The target is a bacterial DUF2442 domain-containing protein.

Target sequence: MLQPKVTAVKPLPDYKLLLDFETGEKKIFDVGPYIQGDWYGKLRDISVFHTVHIAGHTVAWADGQDIAPHELYDDSVPAS

Starting nanobody (VHH), numbered sequentially along the chain like the target: QVQLQESGGGLVQAGGSLRLSCAASGSLSNYLALGWYRQAPGKQRELVAAILSDGRLLYANSVKGRFTISRDNAANTVYLQMNSLKPEDTAVYYCNVILYESEYTSYAYWGQGTQVTVSS

Computed backbone of the complex, before any changes:
């Protein structure tokens, strides 16, 4: 099953992301659980975290990390 | 909207040097990151070097001490100086810019790539 496409992303405090999806949904995704180890741990640096951007059907950071599209949608919670 | 054009790639012997250039055809004033990525056949694209908006530089561990990223604001151009090249550096090199474009949304822009081939 294809998940809805993310269309906008904003970094929030505490390593969270505000996401807009093509469905009109606004959802909050918690990146915190991902920020471990050498690769994703680089996102703990707030200057790197703030480079988050739309990348196809997901989001990515300048250092190259991304989130699986299905995790981005399925594991985020409604913002309202 | 910005368009990016890479140049400076080519064939070089191991130990040699190349300088890549990336000319931008739009404003970079709202950038979050300017950088170079590379992709070898059959491998995932990886970050090589980036300049963050706060002036900090990022380098892949495999290129530290050999590659230098720099920028010329007047020429609207980003450079990658590549020294002590190794066969492992063979890849297509892509210029990348991350711009803040809407109220709270950022997008990445990519060039078409330039081939770097390092012969042993």
């Amino acid at each position: 099953m294809l998940q809805p496409k993310v269309t906008a992303v904003k970094p929030l405090p505490d390593y969270k992301l505000l996401l807009d999806f093509e469905t009109g949904e606004k959802k909050i995704f918690d990146v915190g659980p991902y920020i471990q180890g050498d690769w994703y741990g680089k996102l703990r640096d707030i200057s790197v975290f703030h480079t988050v951007h739309i990348a196809g059907h997901t989001v990515a950071w300048a250092d190259g990390q991304d989130i699986a599209p299905h995790e981005l949608y399925d594991d985020s919670v409604p913002a309202s | 909207q910005v368009q990016l054009q890479e140049s400076g790639g080519g064939l070089v012997q191991a130990g040699g040097s190349l300088r890549l250039s990336c000319a931008a055809s739009g404003s970079l004033s709202n950038y979050l990151a300017l950088g170079w990525y590379r992709q070898a056949p059959g491998k995932q694209r990886e970050l090589v070097a980036a300049i963050l908006s706060d002036g900090r530089l990022l380098y892949a561990n495999s290129v530290k001490g050999r590659f230098t990223i720099s920028r010329d604001n007047a020429a609207n151009t980003v450079y990658l100086q590549m020294n002590s090249l190794k066969p492992e550096d063979t890849a297509v090199y892509y210029c990348n810019v991350i711009l803040y474009e809407s109220e709270y949304t950022s997008y990445a822009y990519w060039g078409q790539g330039t081939q770097v081939t390092v012969s042993s």

None of these binders has been made or tested, and all structures and effects on binding are computed predictions.

L52→Y, in the binder's CDR2, scores below the starting nanobody, which serves as the reference until a design outscores it. The leucine only grazes S47, V48 and T51 on a target helix. With the larger tyrosine the binder has no reliable placement, so the contacts cannot show what is lost. The substitution is dropped.

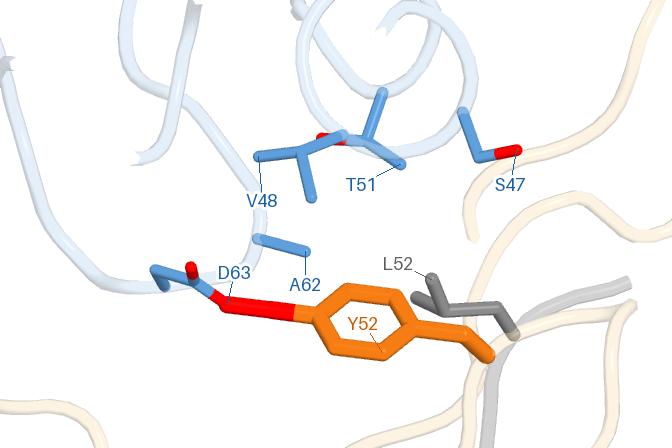
L52→Y beside target S47, V48 and T51, with the old side chain in gray, the new one in orange and target residues in blue. These views use one predicted model apiece and draw its polar contacts as dashes; the text follows the consensus of the predictions, so the two can differ.

I98→L, in CDR3, is disfavored by the calculation. In the reference, the isoleucine rests against target H53 and A62, while the leucine design has an uncertain binding geometry. The two side chains are alike in size and hydrophobicity but branch at different atoms, which suggests that this spot is sensitive to shape.

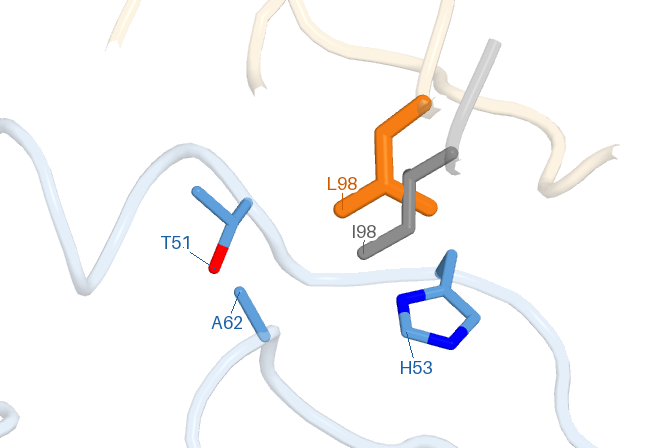
I98→L with target T51, H53 and A62.

With Y104→D + S106→W, both in CDR3, predicted affinity is lower. Binder Y104 lies against A8 and K10 on one target strand. Binder S106 meets another, touching H53 and forming a backbone-to-backbone hydrogen bond with I54. The new design cannot be placed with confidence. Losing the aromatic surface at 104 or crowding the strand with tryptophan could each be responsible.

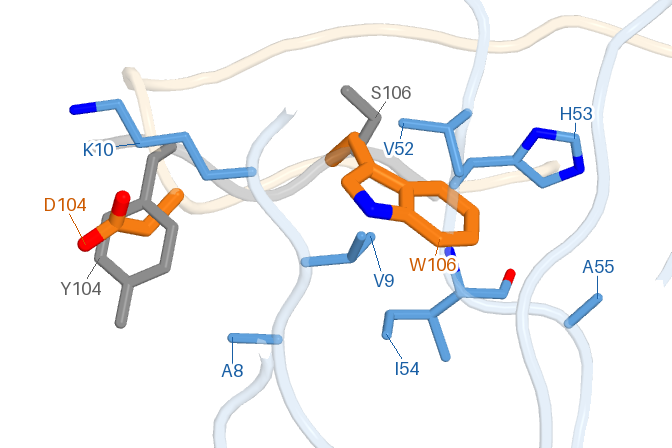
Y104→D + S106→W laid onto the reference pose, with target A8, K10, H53 and I54.

A108→Q is expected to give a weaker binder. This CDR3 alanine puts a single methyl group next to target H53, and no dependable complex emerges with glutamine there. A longer, polar side chain may be hard to accommodate against the histidine ring, so the alanine stays.

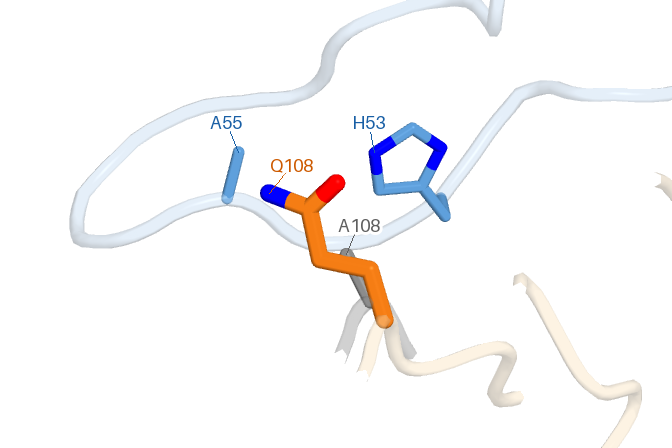
A108→Q near target H53 and A55.

The calculation disfavors D54→L + I98→N. Binder D54, in CDR2, hydrogen-bonds to target S47, which a leucine side chain cannot do. Asparagine at 98 puts a polar amide where the isoleucine covers target H53 and A62. The resulting pose is uncertain, and the cost cannot be divided between the two substitutions.

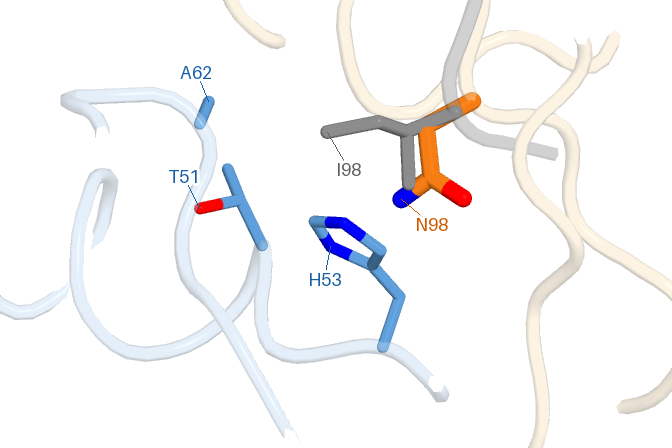
I98→N superimposed on the reference pose, with target T51, H53 and A62.

L32→S, in CDR1, scores below the reference. The leucine leans on T51 of the target helix, whereas the serine design has no well-defined position on the target. Serine is short and polar, and probably cannot supply the nonpolar surface that leucine offers the threonine.

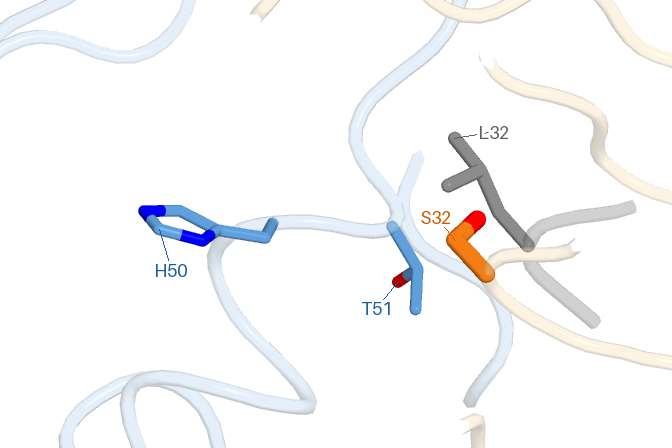
L32→S next to target H50 and T51.

R56→K + E103→P is favored by the calculation and becomes the reference. In CDR2, lysine keeps the salt bridge that arginine makes with target D45. In CDR3, position 103 has no consistent contact with the target as either glutamate or proline. Elsewhere, binder L52 and L58 now settle against target V48. Proline may stiffen the loop in a useful shape, but neither substitution is tried alone, so neither can take the credit.

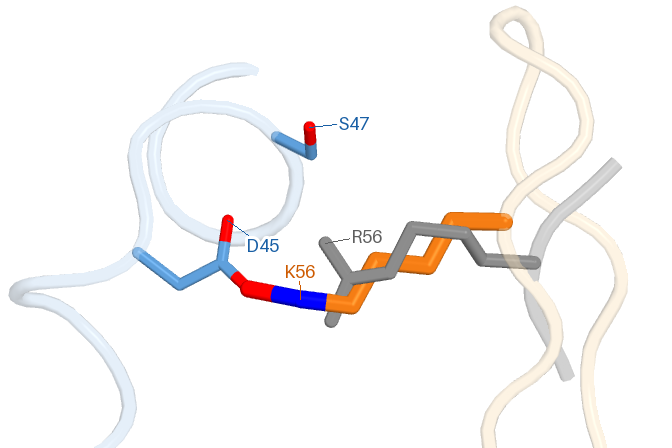
R56→K with target D45 and S47.

For L52→Y + S106→P, predicted affinity is much lower than for the new reference. There, binder L52 touches target S47 and V48, and binder S106 pairs its backbone with target I54. The new design gives no trustworthy pose. Proline lacks a backbone NH and restricts the chain's angles, so it could disrupt that pairing, although the tyrosine may also contribute.

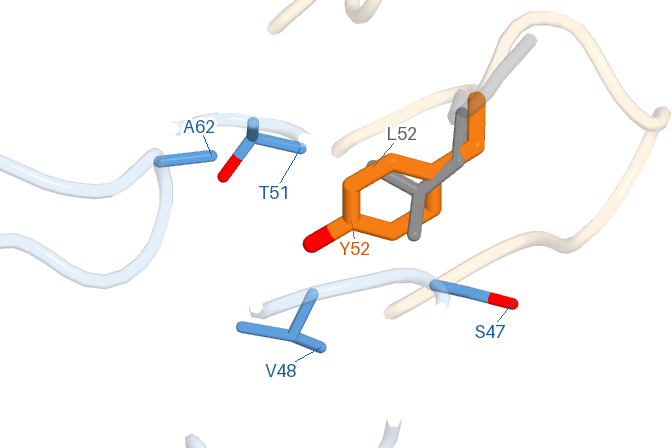
L52→Y laid onto the reference pose, with target S47, V48, T51 and A62.

L58→Q + S106→F scores far below the reference. Glutamine replaces a CDR2 leucine that makes a hydrophobic contact with target V48, and phenylalanine brings a large ring to where the serine sits against target H53. Either a poorer nonpolar match or crowding is plausible, but the modelled complex is too uncertain to tell them apart.

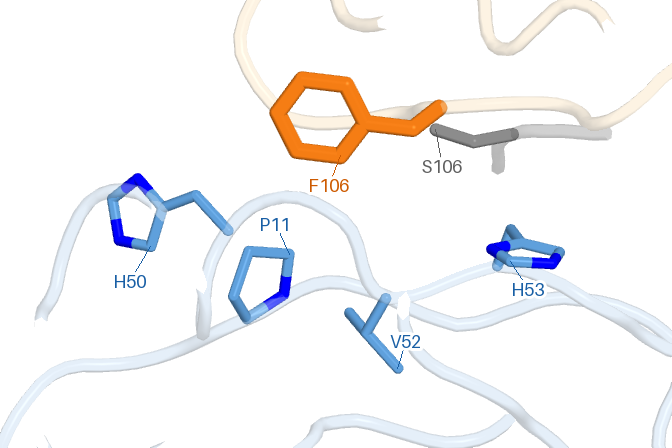
S106→F among target P11, H50, V52 and H53.

S106→L on its own is expected to make a much weaker binder. The serine's contact with target H53 and its backbone bond to I54 give way to an unresolved binding mode. Here the loss belongs to position 106 alone. Paired backbones lie close together and likely leave little room for a bulky side chain, a reading that also fits the designs carrying tryptophan and phenylalanine.

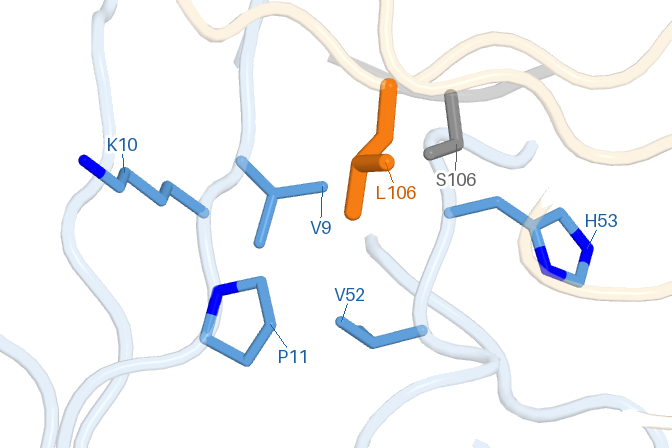
S106→L with target V9, K10, P11, V52 and H53.

L52→F + Y107→L is strongly disfavored by the calculation. It adds an aromatic ring where binder L52 meets target S47 and V48, and removes one where Y107, in CDR3, lies against target I54. Both new residues are hydrophobic, yet the binder cannot be positioned reliably. Hydrophobicity alone seems insufficient at one or both sites.

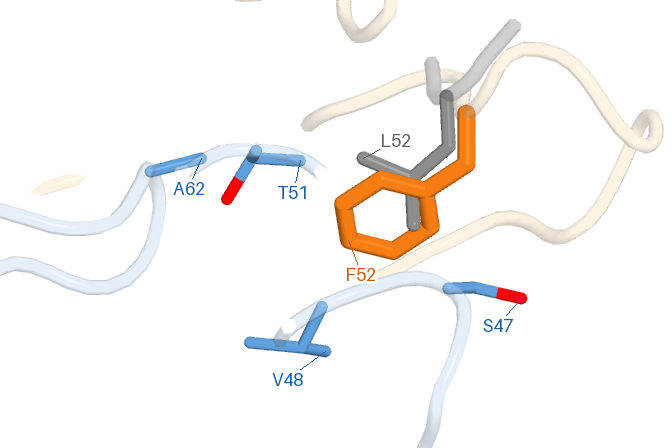
L52→F beside target S47, V48, T51 and A62.

With L52→S + I98→Q, predicted affinity falls sharply. Two nonpolar binder side chains become polar at once, one facing target S47 and V48 and the other facing H53 and A62. No new contacts can be assigned with confidence. Burying polar groups is costly unless they find hydrogen-bond partners, which may be the difficulty here.

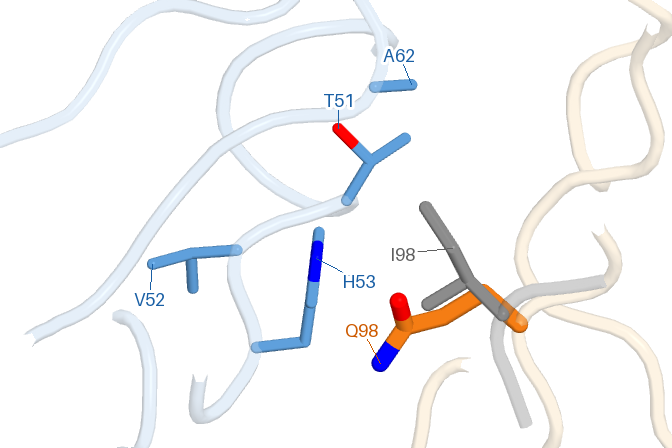
I98→Q superimposed on the reference pose, with target T51, V52, H53 and A62.

S106→A scores above the reference and is carried forward. Alanine keeps both the contact with target H53 and the backbone hydrogen bond with I54, so the contacts alone do not explain the gain. It differs from serine only in lacking the hydroxyl. Taken with the leucine result, this suggests a tight space that suits a methyl group and offers little reward for burying a polar atom.

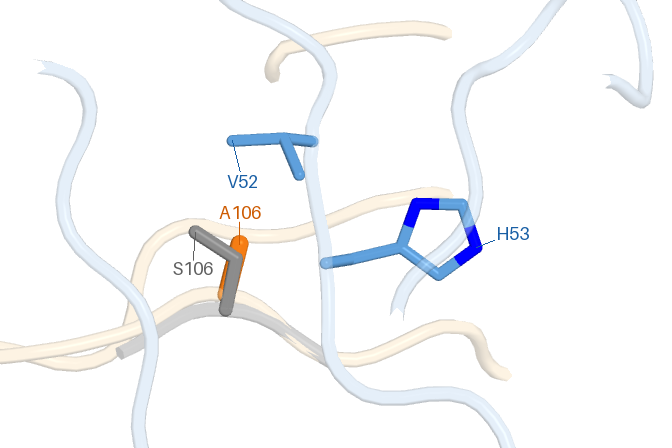
S106→A next to target V52 and H53.

T105→V, at the neighboring CDR3 position, is expected to give a stronger binder and joins the reference. The threonine touches target A8 and hydrogen-bonds to the backbone of V9. Valine has nearly the same shape and keeps the A8 contact, but gives up that bond, while binder Y104 gains a backbone-to-backbone hydrogen bond with target V9. The loop may now lie along the target strand more like a β-sheet partner.

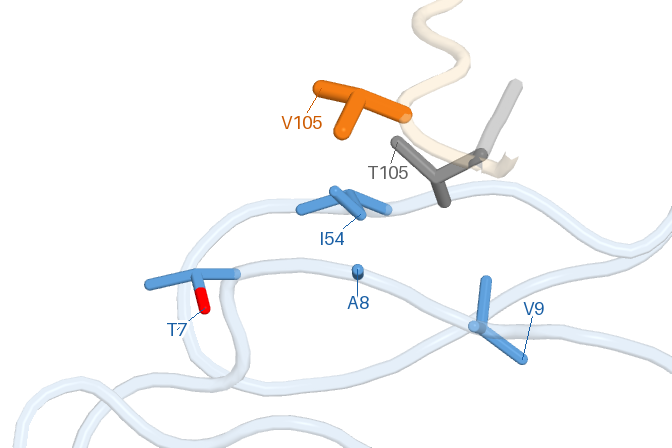
T105→V with target T7, A8, V9 and I54.

L32→T brings a large drop in predicted affinity and is not kept. Where the leucine sits against target T51, the shorter threonine only brushes H50 and T51. Binder K56 picks up some packing against target D45, evidently too little to compensate. As with serine, a small polar residue at this CDR1 position appears to lack the reach and nonpolar surface of leucine.

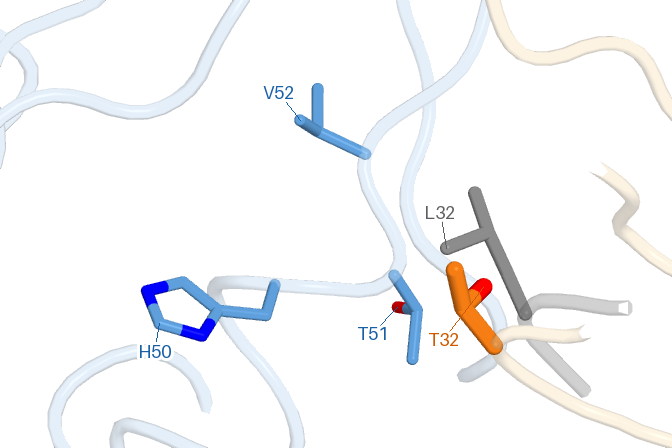
L32→T near target H50, T51 and V52.

The calculation favors L52→Y + K56→R, and this design becomes the reference. The leucine contacts target S47, V48 and T51, and the tyrosine keeps S47 and T51. The restored arginine holds the salt bridge to target D45 and adds a hydrogen bond to S47. Binder A108 comes against target H53, while binder L58 leaves V48.

The same Y52 and R56 are present in the first design, which scores below the start. The only differences now are P103, V105 and A106, so the value of this CDR2 pair seems to depend on CDR3. Perhaps a better-seated CDR3 lets the binder accommodate the ring against the helix.

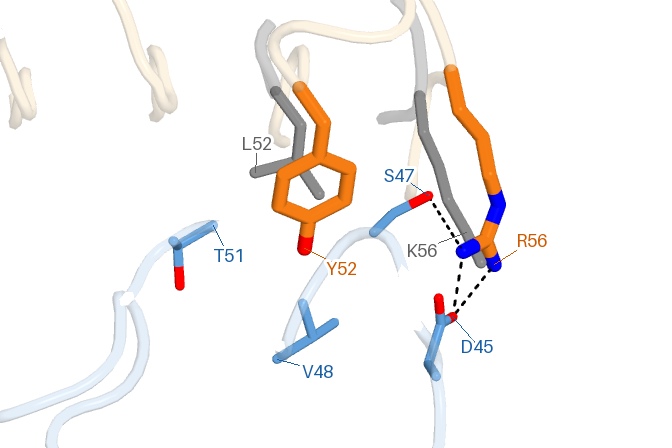
L52→Y + K56→R with target D45, S47, V48 and T51.

D54→G + I98→L scores far below the reference. Glycine removes the side chain that hydrogen-bonds to target S47 and makes CDR2 more flexible, while leucine changes the shape presented to target H53 and A62. The binder's placement becomes doubtful. I98→L is unfavorable alone in the starting sequence, so it may account for some of the loss, and the glycine's share is unknown.

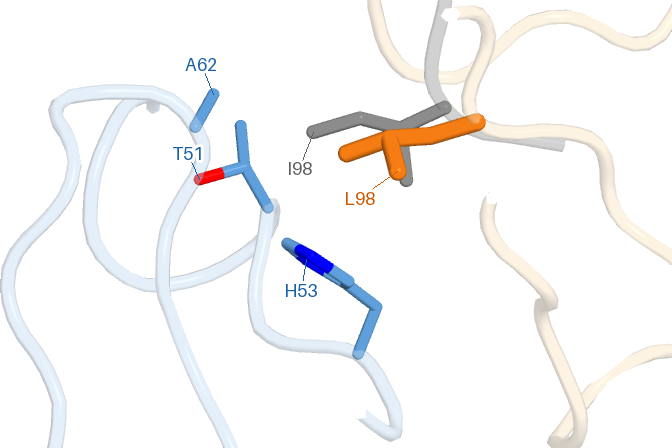
I98→L beside target T51, H53 and A62.

With Y52→N, the nanobody is expected to be a far weaker binder. The tyrosine lies across target S47 and T51, and the asparagine design yields no convincing complex. A short amide probably cannot cover this face of the helix as a ring does, so the reference keeps Y52.

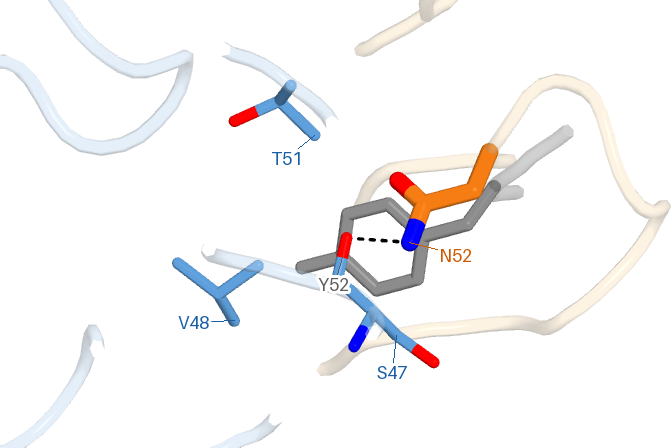
Y52→N with target S47, V48 and T51.

Y100→E, in CDR3, raises predicted affinity and is kept. Neither tyrosine nor glutamate makes a lasting contact with the target, and binder V105 loses its contact with target A8, so the contacts do not account for the result. An indirect effect on loop shape or charge is possible.

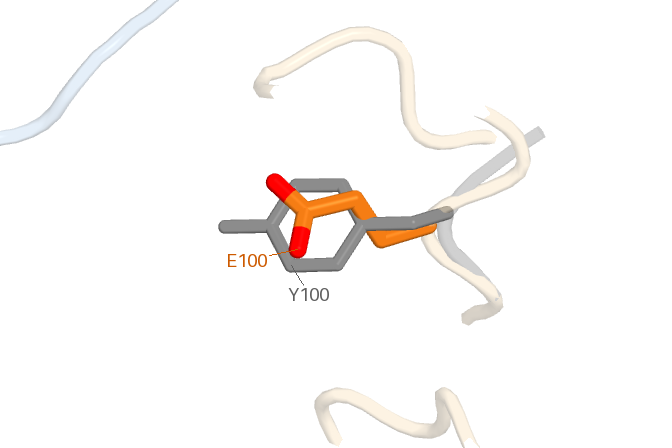
Y100→E, with no target residue close enough to be drawn.

This design is the best overall, and its predicted affinity is far higher than that of the start. It carries L52→Y + Y100→E + E103→P + T105→V + S106→A, with position 56 back at arginine, and its interface is modelled with confidence.

Final sequence: QVQLQESGGGLVQAGGSLRLSCAASGSLSNYLALGWYRQAPGKQRELVAAIYSDGRLLYANSVKGRFTISRDNAANTVYLQMNSLKPEDTAVYYCNVILEESPYVAYAYWGQGTQVTVSS

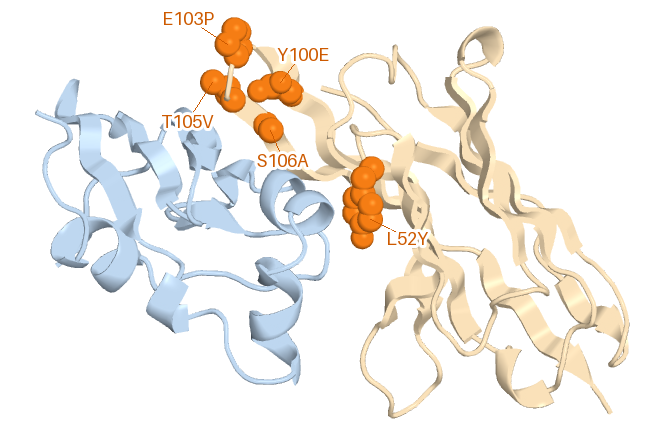
The final complex, with the target in pale blue, the binder in pale orange and the side chains that differ from the start as orange spheres.

The predictions favor a binder whose CDR3 pairs its backbone with the target's strands, through Y104 to target V9 and A106 to target I54. Around these bonds, binder Y104 rests on target K10, Y107 on I54, A108 on H53, and I98 on H53 and A62. Alanine is the preferred residue of those tried at 106 and 108, valine is preferred to threonine at 105, and isoleucine to leucine at 98. Binder E100 and P103 belong to the best design without steadily touching the target, though the proline's own contribution is not isolated.

At the target helix and nearby loops, the favored design combines nonpolar cover with polar anchors. Binder Y52 covers target S47 and T51, and is favored only alongside R56 and the altered CDR3. Binder D54 hydrogen-bonds to target S47, and a positive residue at 56 pairs with target D45. Binder A33 touches target T51, and framework Y37 hydrogen-bonds to target D63 and the backbone of A62, though neither binder position is varied. Leucine remains the choice at 32, even though it is not among the final design's main contacts.

The calculations argue against bulk at binder position 106, glutamine at 108, small polar residues at 32 or 52, and even a conservative replacement of I98. Proline at 106 and replacements of D54, L58, Y104 or Y107 also call for caution, although they appear only in disfavored pairs of substitutions.